User: The target is the phage gp6-like head-tail connector protein from Limosilactobacillus mucosae.

Target sequence: MLTEQFYKHWSGDKLDSIQCDTRFVDDINDDLQYFIDAETGMCCDDGYTRDELSLYVDDDKLIDEIMKVACHRYGCEMFGDEIRAEHPEQVLQAMMTVYAWIVFSKEMK

Starting antibody Fv, numbered sequentially along each chain: VH: QVQLVETGGGLVQPGGSLRLSCEASEITISGSKMTWVRQAPGKGLEWVSLIRGKFTAYLSDSLKGRFTVSRDNSKNTMNLEMNSLRAGDTAVYYCARLSEKKPGILDVWGQGTTVTVSS VL: AIQLTQSPSSLSASVGDRVTITCQATHDVNNLLNWYQQKPGKAPKLLIYDATKLHTGVPSRFSGSGFGTTFTFTISSLQPEDIATYFCHQYNVRSGIFGPGTKVEIK

Co-folded model of the target and the binder:
Amino acid sequence: MLTEQFYKHWSGDKLDSIQCDTRFVDDINDDLQYFIDAETGMCCDDGYTRDELSLYVDDDKLIDEIMKVACHRYGCEMFGDEIRAEHPEQVLQAMMTVYAWIVFSKEMK
Amino acid sequence: QVQLVETGGGLVQPGGSLRLSCEASEITISGSKMTWVRQAPGKGLEWVSLIRGKFTAYLSDSLKGRFTVSRDNSKNTMNLEMNSLRAGDTAVYYCARLSEKKPGILDVWGQGTTVTVSS
Amino acid sequence: AIQLTQSPSSLSASVGDRVTITCQATHDVNNLLNWYQQKPGKAPKLLIYDATKLHTGVPSRFSGSGFGTTFTFTISSLQPEDIATYFCHQYNVRSGIFGPGTKVEIK
């Protein structure tokens, strides 16, 4: 079970999302975050994971394939650049799978 | 031509507030990753903030609590709210866009707007 | 936190000279290091990204090399229009940091 902090994002008086700061970290030791989109009610990573992957991979087709495999594994979908799923653990598992790929690609020479 | 124009700079006393705006042409700010970078007179460049996603934004640790960055999609602007201003905040403030293909690369810059904090 | 240093802080060279600037990071930054040119009174302009890659429209006399903590920026044959300050820039998806800059002048 994740221990988390939640807070809200607003555009004026309209709620945009609820952010969760998790105990998990990315490849540079920053806290992994997910969002509950107020409009859709779905969980997402706001495109963070694909952005991180694109720092280390130049080939957009390879990026898309890595993201597709990670999302399929945990019942997520790619919606634009974001990982999207009904439940936060699905999004987190997909994110961590991509970060594992990044770590291995950087460290295994 | 993609252009970014900063406005809102000026002279302000210590402790005062200013709001900077970055207006974009030929691109939609709602779909863009945008940053603020400042440069004190005769000094180097200092990162201030980034709006990366629909919900995510980041500020330099030293400026948290005094500065806030936001997007106004109806006006196609990015804004920097600056409060409790100090002499050390005197700088030219640039807005810049991150490349769509390579996040972290600042490929379009505005001309800058000058903020002077002086009594 | 990562800090960047540059050497030299300034230099003066003749037209046609080879100019070399070094950027040093306190921590391993992989290839995530860029080089920007700033002419007096102007906004910075991207020259080199990801340590070695030339940005579109940048003359081929500019090049970069390095990986990890030590990076080099080179102008193979200095031209009068290259009078500027050159900054290295380290980045990730949340933030960036700039080196202190190297001022390049013509003798």

Expert: All structures and outcomes here are computed, not measured.

User: Round 1 makes heavy-chain T56N and K102R and light-chain N31F. Respectively, the old residues touch target Phe35 and Asp46, Ser54 and Asp58, and, faintly, Leu55. How does the interaction change?

Expert: The predicted interaction is greatly diminished. Heavy-chain Asn56 and Arg102 each lose a hydrogen bond, to target Asp46 and Ser54 respectively, possibly loosening CDR-H2 and CDR-H3.

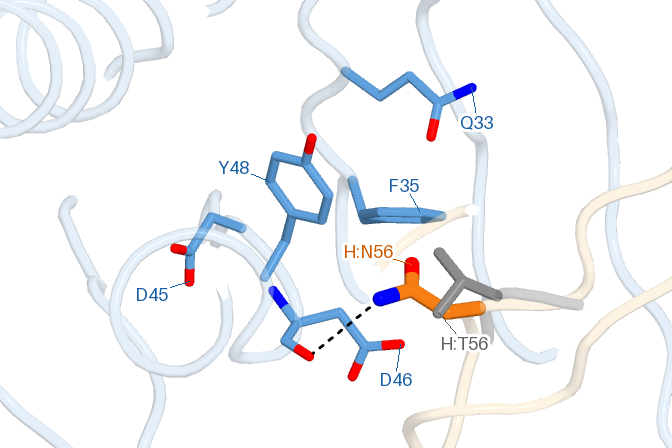
Heavy-chain T56N, old side chain gray and new orange, with target Phe35 and Asp46 in blue. Throughout, dashed lines are the polar contacts of just the one model drawn; the text counts only contacts that most of the models share.

User: Round 2 makes heavy-chain P103E and light-chain Y91D and R94T. The proline and tyrosine touch target Leu55; the arginine pairs with Asp30. Could the hold tighten?

Expert: No, a much looser hold is predicted. The CDR-L3 salt bridge disappears and heavy-chain Glu103 sits beside target Asp51, suggesting repulsion.

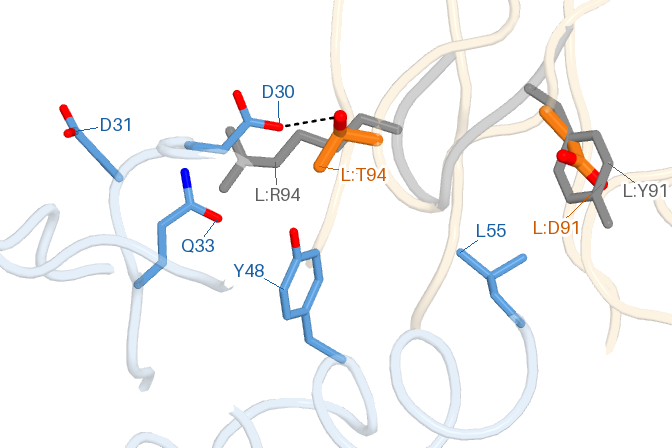
Light-chain R94T and Y91D with target Asp30, Tyr48 and Leu55.

User: Round 3 makes heavy-chain R52L and light-chain L32M and V93Y. The arginine pairs with target Asp51; the others contact Leu55. Gain, loss, or wash?

Expert: A large predicted loss. No reliable pose emerges, so blaming the removed CDR-H2 charge is conjecture.

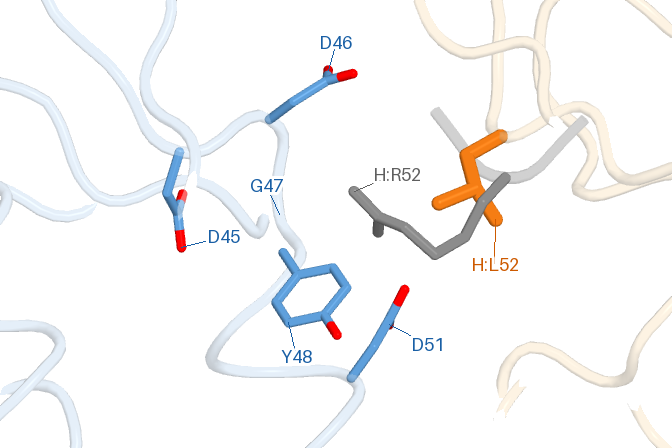
Heavy-chain R52L, overlaid on the earlier pose, with target Asp46 and Asp51.

User: Round 4 makes heavy-chain K54Y and light-chain V93D and R94F. The lysine pairs with target Asp37 and Glu39; the others touch Tyr48. What's the verdict?

Expert: Unfavourable, with much weaker predicted binding. Placement is uncertain, but a more negative binder probably suits this acidic surface poorly.

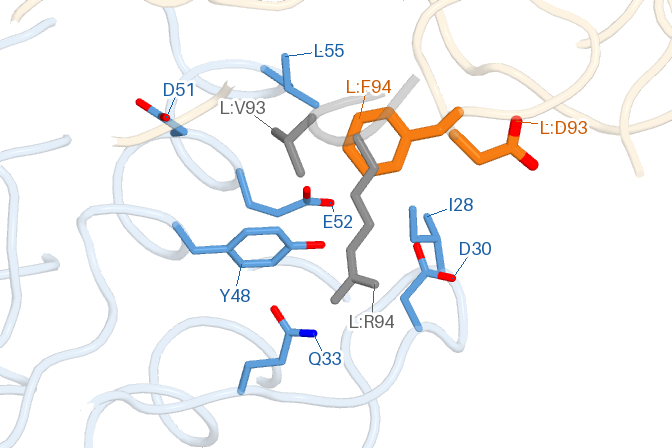
Light-chain R94F and V93D, overlaid on the earlier pose, with target Asp30, Tyr48 and Glu52.

User: Round 5 makes heavy-chain R52S and F55L and light-chain Y91D, where the originals contact target Asp51, Phe35 and Leu55, respectively. How does the interaction change?

Expert: It is predicted to diminish sharply, with no dependable pose. Removing charge and aromatic surface may both hurt.

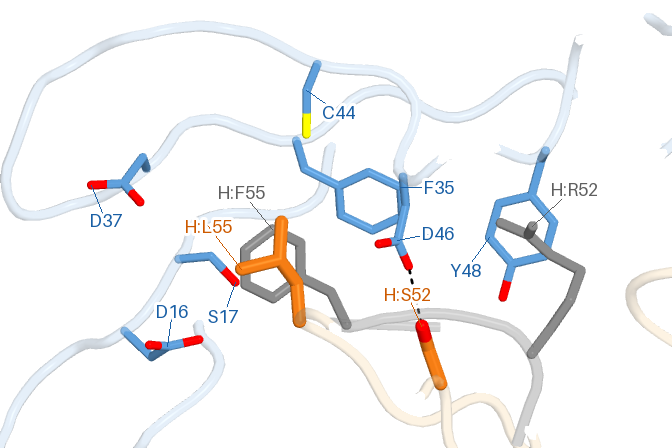
Heavy-chain F55L and R52S with target Phe35, Asp46 and Tyr48.

User: Round 6 makes heavy-chain K33S and K54R and light-chain N30Y. Respectively, the originals meet target Asp51, Asp37 and Glu39, and Tyr56. Could the hold tighten?

Expert: Yes, a tighter hold is predicted, making this the working design. Heavy-chain Ser33 gives up its contact, Arg54 bridges target Asp37 and Glu82, and light-chain Tyr30 in CDR-L1 rests against target Lys106. Arginine's broader charged group or tyrosine's ring may help.

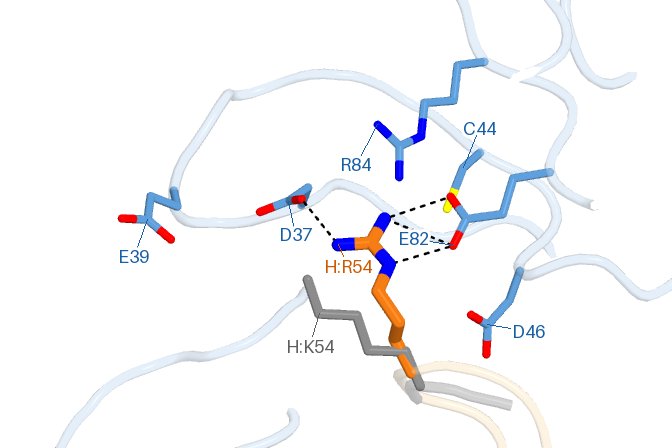
Heavy-chain K54R with target Asp37, Glu39 and Glu82.

User: Round 7 makes heavy-chain R54S and T56S and light-chain D50M. The arginine holds those acids, threonine hydrogen-bonds to target Asp46, and aspartate neighbours Asp58. Gain, loss, or wash?

Expert: A large predicted loss, without a trustworthy pose. Losing salt bridges may outweigh any relief of repulsion.

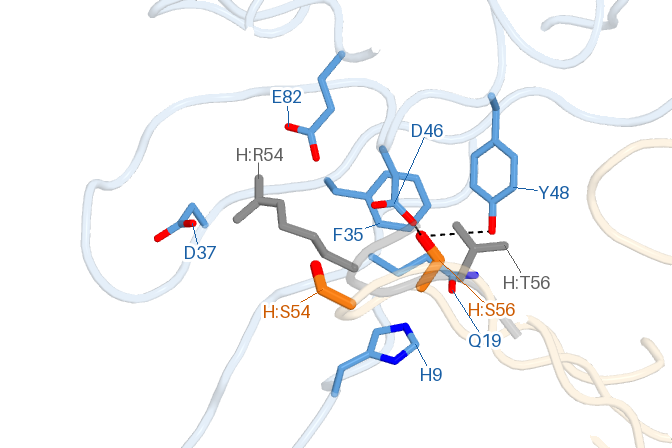
Heavy-chain R54S and T56S with target Asp37, Asp46 and Glu82.

User: Round 8 makes heavy-chain G53V and light-chain Y30D and V93Y. Glycine grazes target Asp46, tyrosine meets Lys106, and valine lies against the Tyr48–Leu55 helix. What's the verdict?

Expert: Unfavourable: predicted binding is far weaker. The pose is unresolved, though tyrosine might crowd that helix.

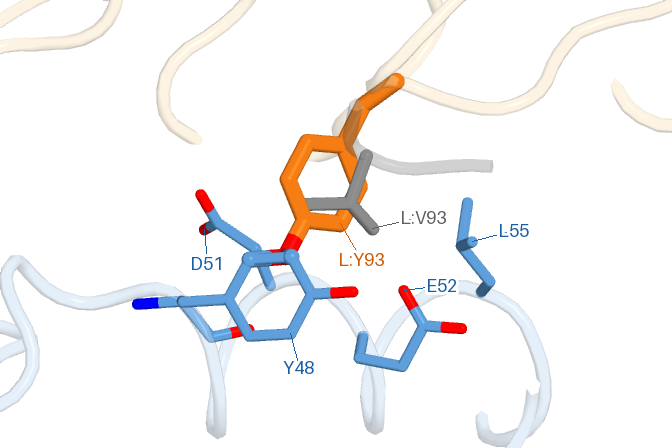
Light-chain V93Y with target Tyr48, Glu52 and Leu55.

User: Round 9 makes heavy-chain G53Y and T56I, both beside target Asp46, and light-chain R94G, whose arginine touches target Asp30, Asp31 and Tyr48. How does the interaction change?

Expert: The modelled interaction is greatly diminished. The binder shifts, bringing the tyrosine to target Asp51 and isoleucine to His9. Glycine only brushes target Asp30, probably costing CDR-L3 an anchor.

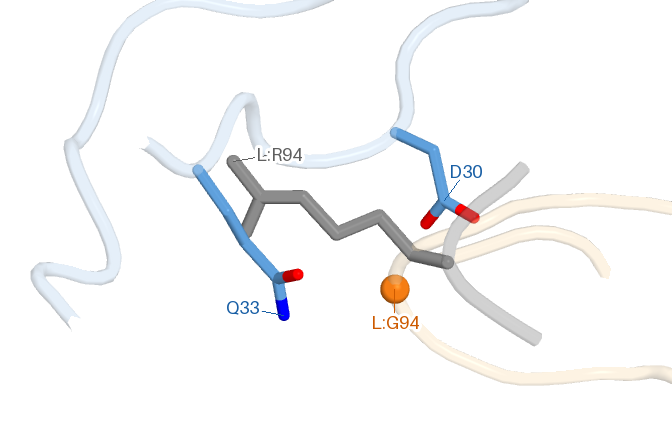
Light-chain R94G, with the old binder overlaid on the new pose, beside target Asp30 and Gln33.

User: Round 10 makes heavy-chain M34A and T56G and light-chain S95R. Only the threonine has steady contact, with target Asp46. Could the hold tighten?

Expert: Yes, the predicted hold tightens, and this becomes the working design. Light-chain Arg95 pairs with target Asp30, while heavy-chain Gly56 keeps its backbone hydrogen bond. The added salt bridge plausibly helps, though no mutation is isolated.

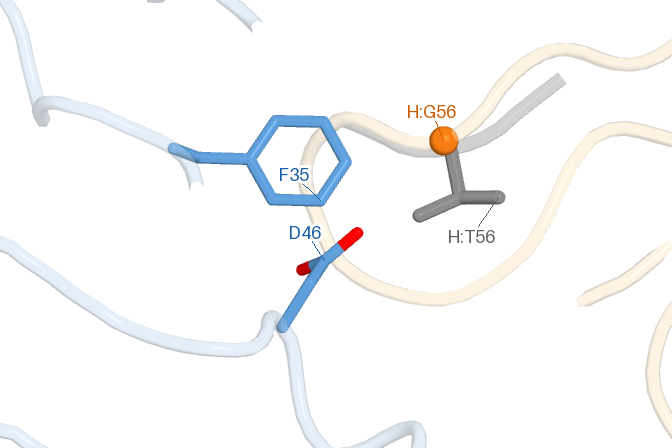
Heavy-chain T56G with target Phe35 and Asp46.

User: Round 11 makes heavy-chain R54Y and G56N and light-chain R94H, where the originals engage target Asp37 and Glu82, Asp46, and Asp30 and Tyr48, respectively. Gain, loss, or wash?

Expert: A large predicted loss. The binder finds no clear placement, perhaps because arginines facing separate acidic patches are gone.

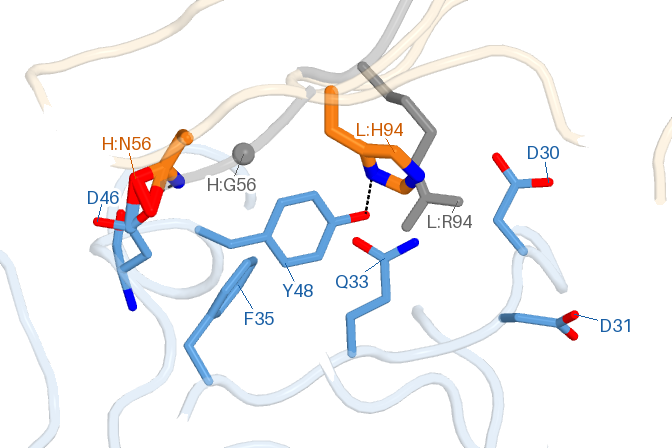
Light-chain R94H and heavy-chain G56N with target Asp30, Asp46 and Tyr48.

User: Round 12 makes heavy-chain G56N and light-chain Y30W and N92K. Respectively, the originals contact target Asp46, Tyr56 and Lys106, and Ile28. What's the verdict?

Expert: Unfavourable, with much weaker expected binding. Tryptophan loses target Lys106, which the new lysine may repel, and light-chain Val93 loses most of its helix contacts.

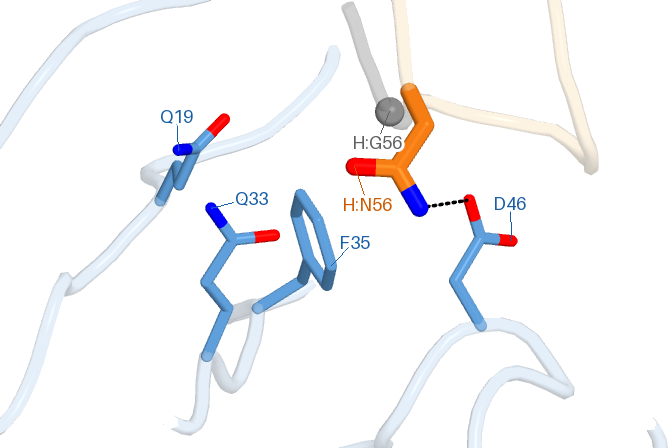
Heavy-chain G56N with target Phe35 and Asp46.

User: Round 13 makes heavy-chain G56F and A57G and light-chain R94Y. Glycine bonds to target Asp46, alanine skims His9, and arginine touches Asp30, Asp31 and Tyr48. How does the interaction change?

Expert: It diminishes greatly in the prediction. The pose moves: phenylalanine trades target Asp46 for His9, and tyrosine meets Gln33 and Tyr48. Aromatic packing apparently cannot replace the lost hydrogen bonds.

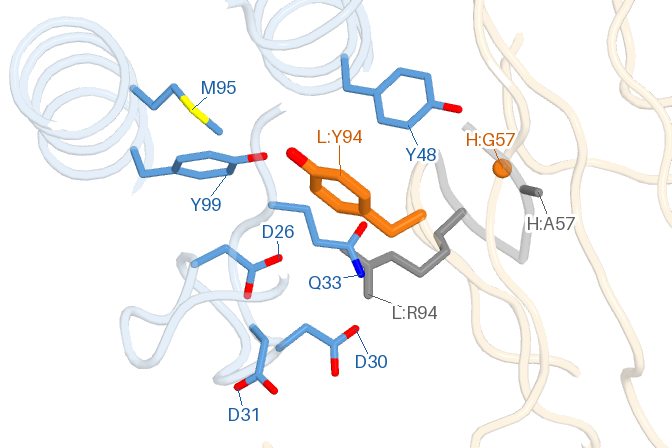
Light-chain R94Y and heavy-chain A57G with target Asp30, Gln33 and Tyr48.

User: Round 14 makes heavy-chain R52A and light-chain L32D and Y91W. The arginine bridges target Asp46 and Asp51; the others cover Leu55. Could the hold tighten?

Expert: No, the modelled hold is far looser. Alanine forfeits the bridges and packing around target Leu55 thins, probably outweighing the aspartate's new hydrogen bond to target Tyr56.

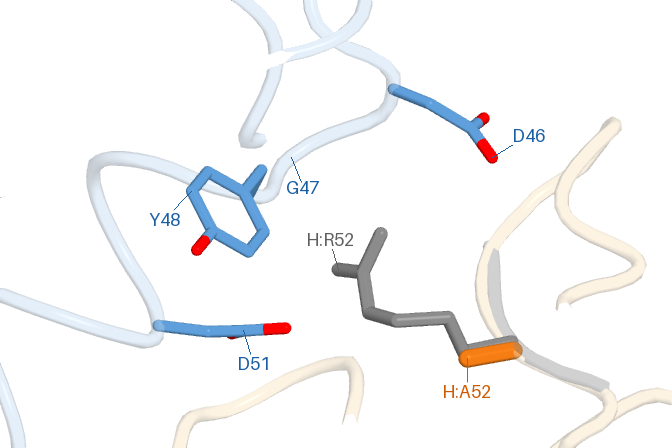
Heavy-chain R52A with target Asp46, Tyr48 and Asp51.

User: Round 15 makes heavy-chain R52K, F55Y and P103Q. Arginine grips target Asp46, Gly47 and Asp51, phenylalanine lies against Phe35, and proline against Leu55. Gain, loss, or wash?

Expert: A predicted loss. Lysine keeps target Asp51 but drops the backbone hydrogen bonds, suggesting charge alone is insufficient. Glutamine makes little contact, and tyrosine bonds to target Asp37, which heavy-chain Arg54 releases.

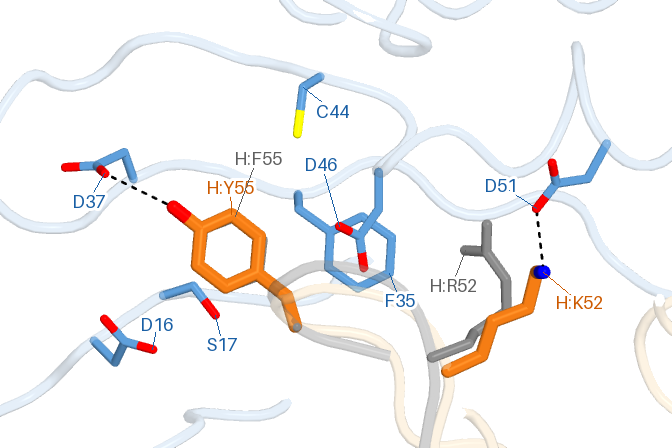
Heavy-chain F55Y and R52K with target Phe35, Asp37 and Asp51.

User: Round 16 makes heavy-chain G53R and Y58F and light-chain Y30R. Respectively, the originals graze target Asp46, hydrogen-bond to Gln33, and touch Tyr56 and Lys106. What's the verdict?

Expert: Neutral: predicted binding is about unchanged, so the working design stays. Heavy-chain Arg53 bridges target Asp51 and Asp81, perhaps offsetting lost hydrogen bonds to Gln33 and Lys106.

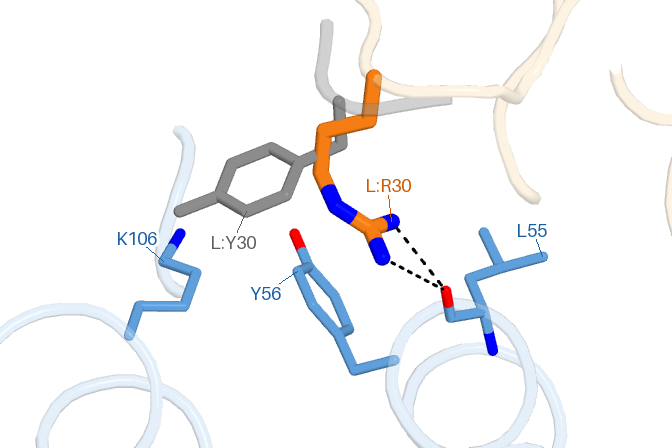
Light-chain Y30R with target Leu55, Tyr56 and Lys106.

User: Round 17 makes heavy-chain A57V and P103Y and light-chain N92T. Alanine skims target His9, proline touches Asp51 and Leu55, and asparagine meets Ile28. How does the interaction change?

Expert: The predicted interaction is enhanced, and these mutations join the working design. Their partners stay the same, so contacts explain little. The CDR-H3 tyrosine may cover the helix better, and light-chain Arg94 regains its salt bridge to target Asp30.

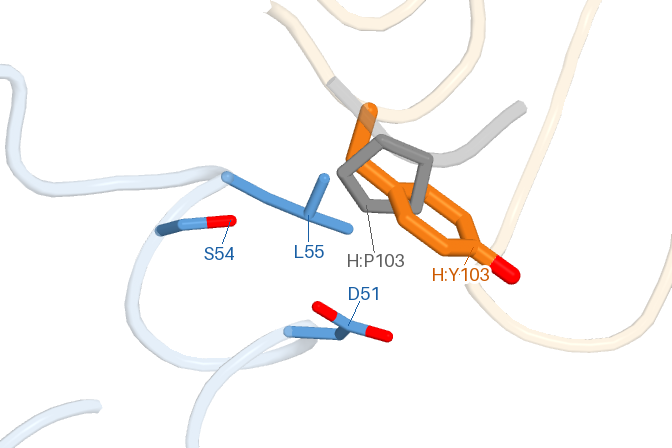
Heavy-chain P103Y with target Asp51, Ser54 and Leu55.

User: Round 18 makes heavy-chain R52H and F55L and light-chain R95K. The arginines pair with target Asp51 and Asp30, respectively; phenylalanine covers the patch around Phe35. Could the hold tighten?

Expert: No, a looser hold is expected. Histidine offers hydrogen bonds without the salt bridge, leucine covers less surface, and lysine has no stable partner. Each may contribute.

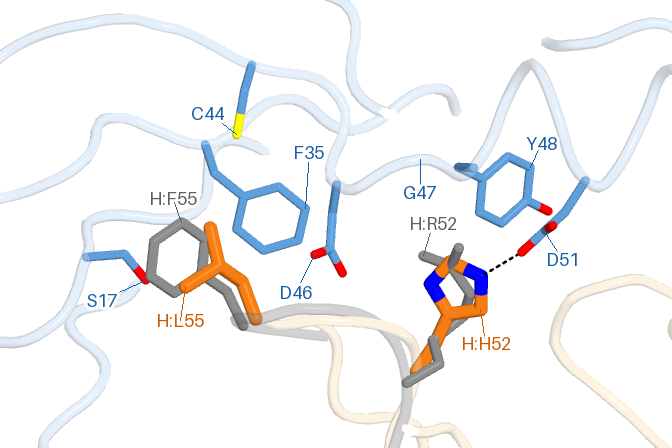
Heavy-chain F55L and R52H with target Phe35, Asp46 and Asp51.

User: Which design comes out best?

Expert: The round 17 design, predicted to bind far better than the start. It carries heavy-chain K33S, M34A, K54R, T56G, A57V and P103Y, and light-chain N30Y, N92T and S95R.

Its sequence: VH: QVQLVETGGGLVQPGGSLRLSCEASEITISGSSATWVRQAPGKGLEWVSLIRGRFGVYLSDSLKGRFTVSRDNSKNTMNLEMNSLRAGDTAVYYCARLSEKKYGILDVWGQGTTVTVSS VL: AIQLTQSPSSLSASVGDRVTITCQATHDVYNLLNWYQQKPGKAPKLLIYDATKLHTGVPSRFSGSGFGTTFTFTISSLQPEDIATYFCHQYTVRRGIFGPGTKVEIK

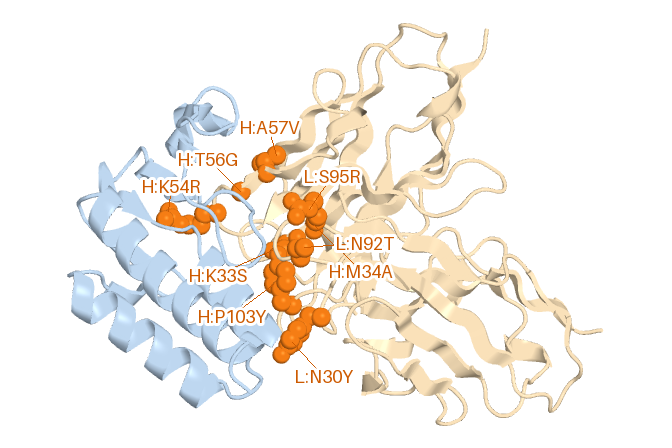
The final complex, target pale blue and binder pale orange, with changed side chains as orange spheres.

User: What does this target want from a binder?

Expert: Mutations always come in groups here, so individual roles are inferred. The predictions favour arginines facing the target's acids: heavy-chain Arg52 at target Asp51 and the Asp46–Gly47 backbone, heavy-chain Arg54 at target Asp37 and Glu82, and light-chain Arg94 and Arg95 at target Asp30.

They also favour aromatic packing from heavy-chain Phe55 around target Phe35, and from light-chain Tyr30 at target Tyr56 and Lys106. The target's Leu55 helix suits aromatic or nonpolar partners: heavy-chain Tyr103 and light-chain Leu32, Tyr91 and Val93. At heavy-chain position 56, glycine suffices for the backbone bond to target Asp46.

They disfavour replacing heavy-chain Arg52 or light-chain Arg94, removing the charge at heavy-chain 54, adding acids to the interface, and putting asparagine or bulky residues at heavy-chain 56 or tyrosine at light-chain 93.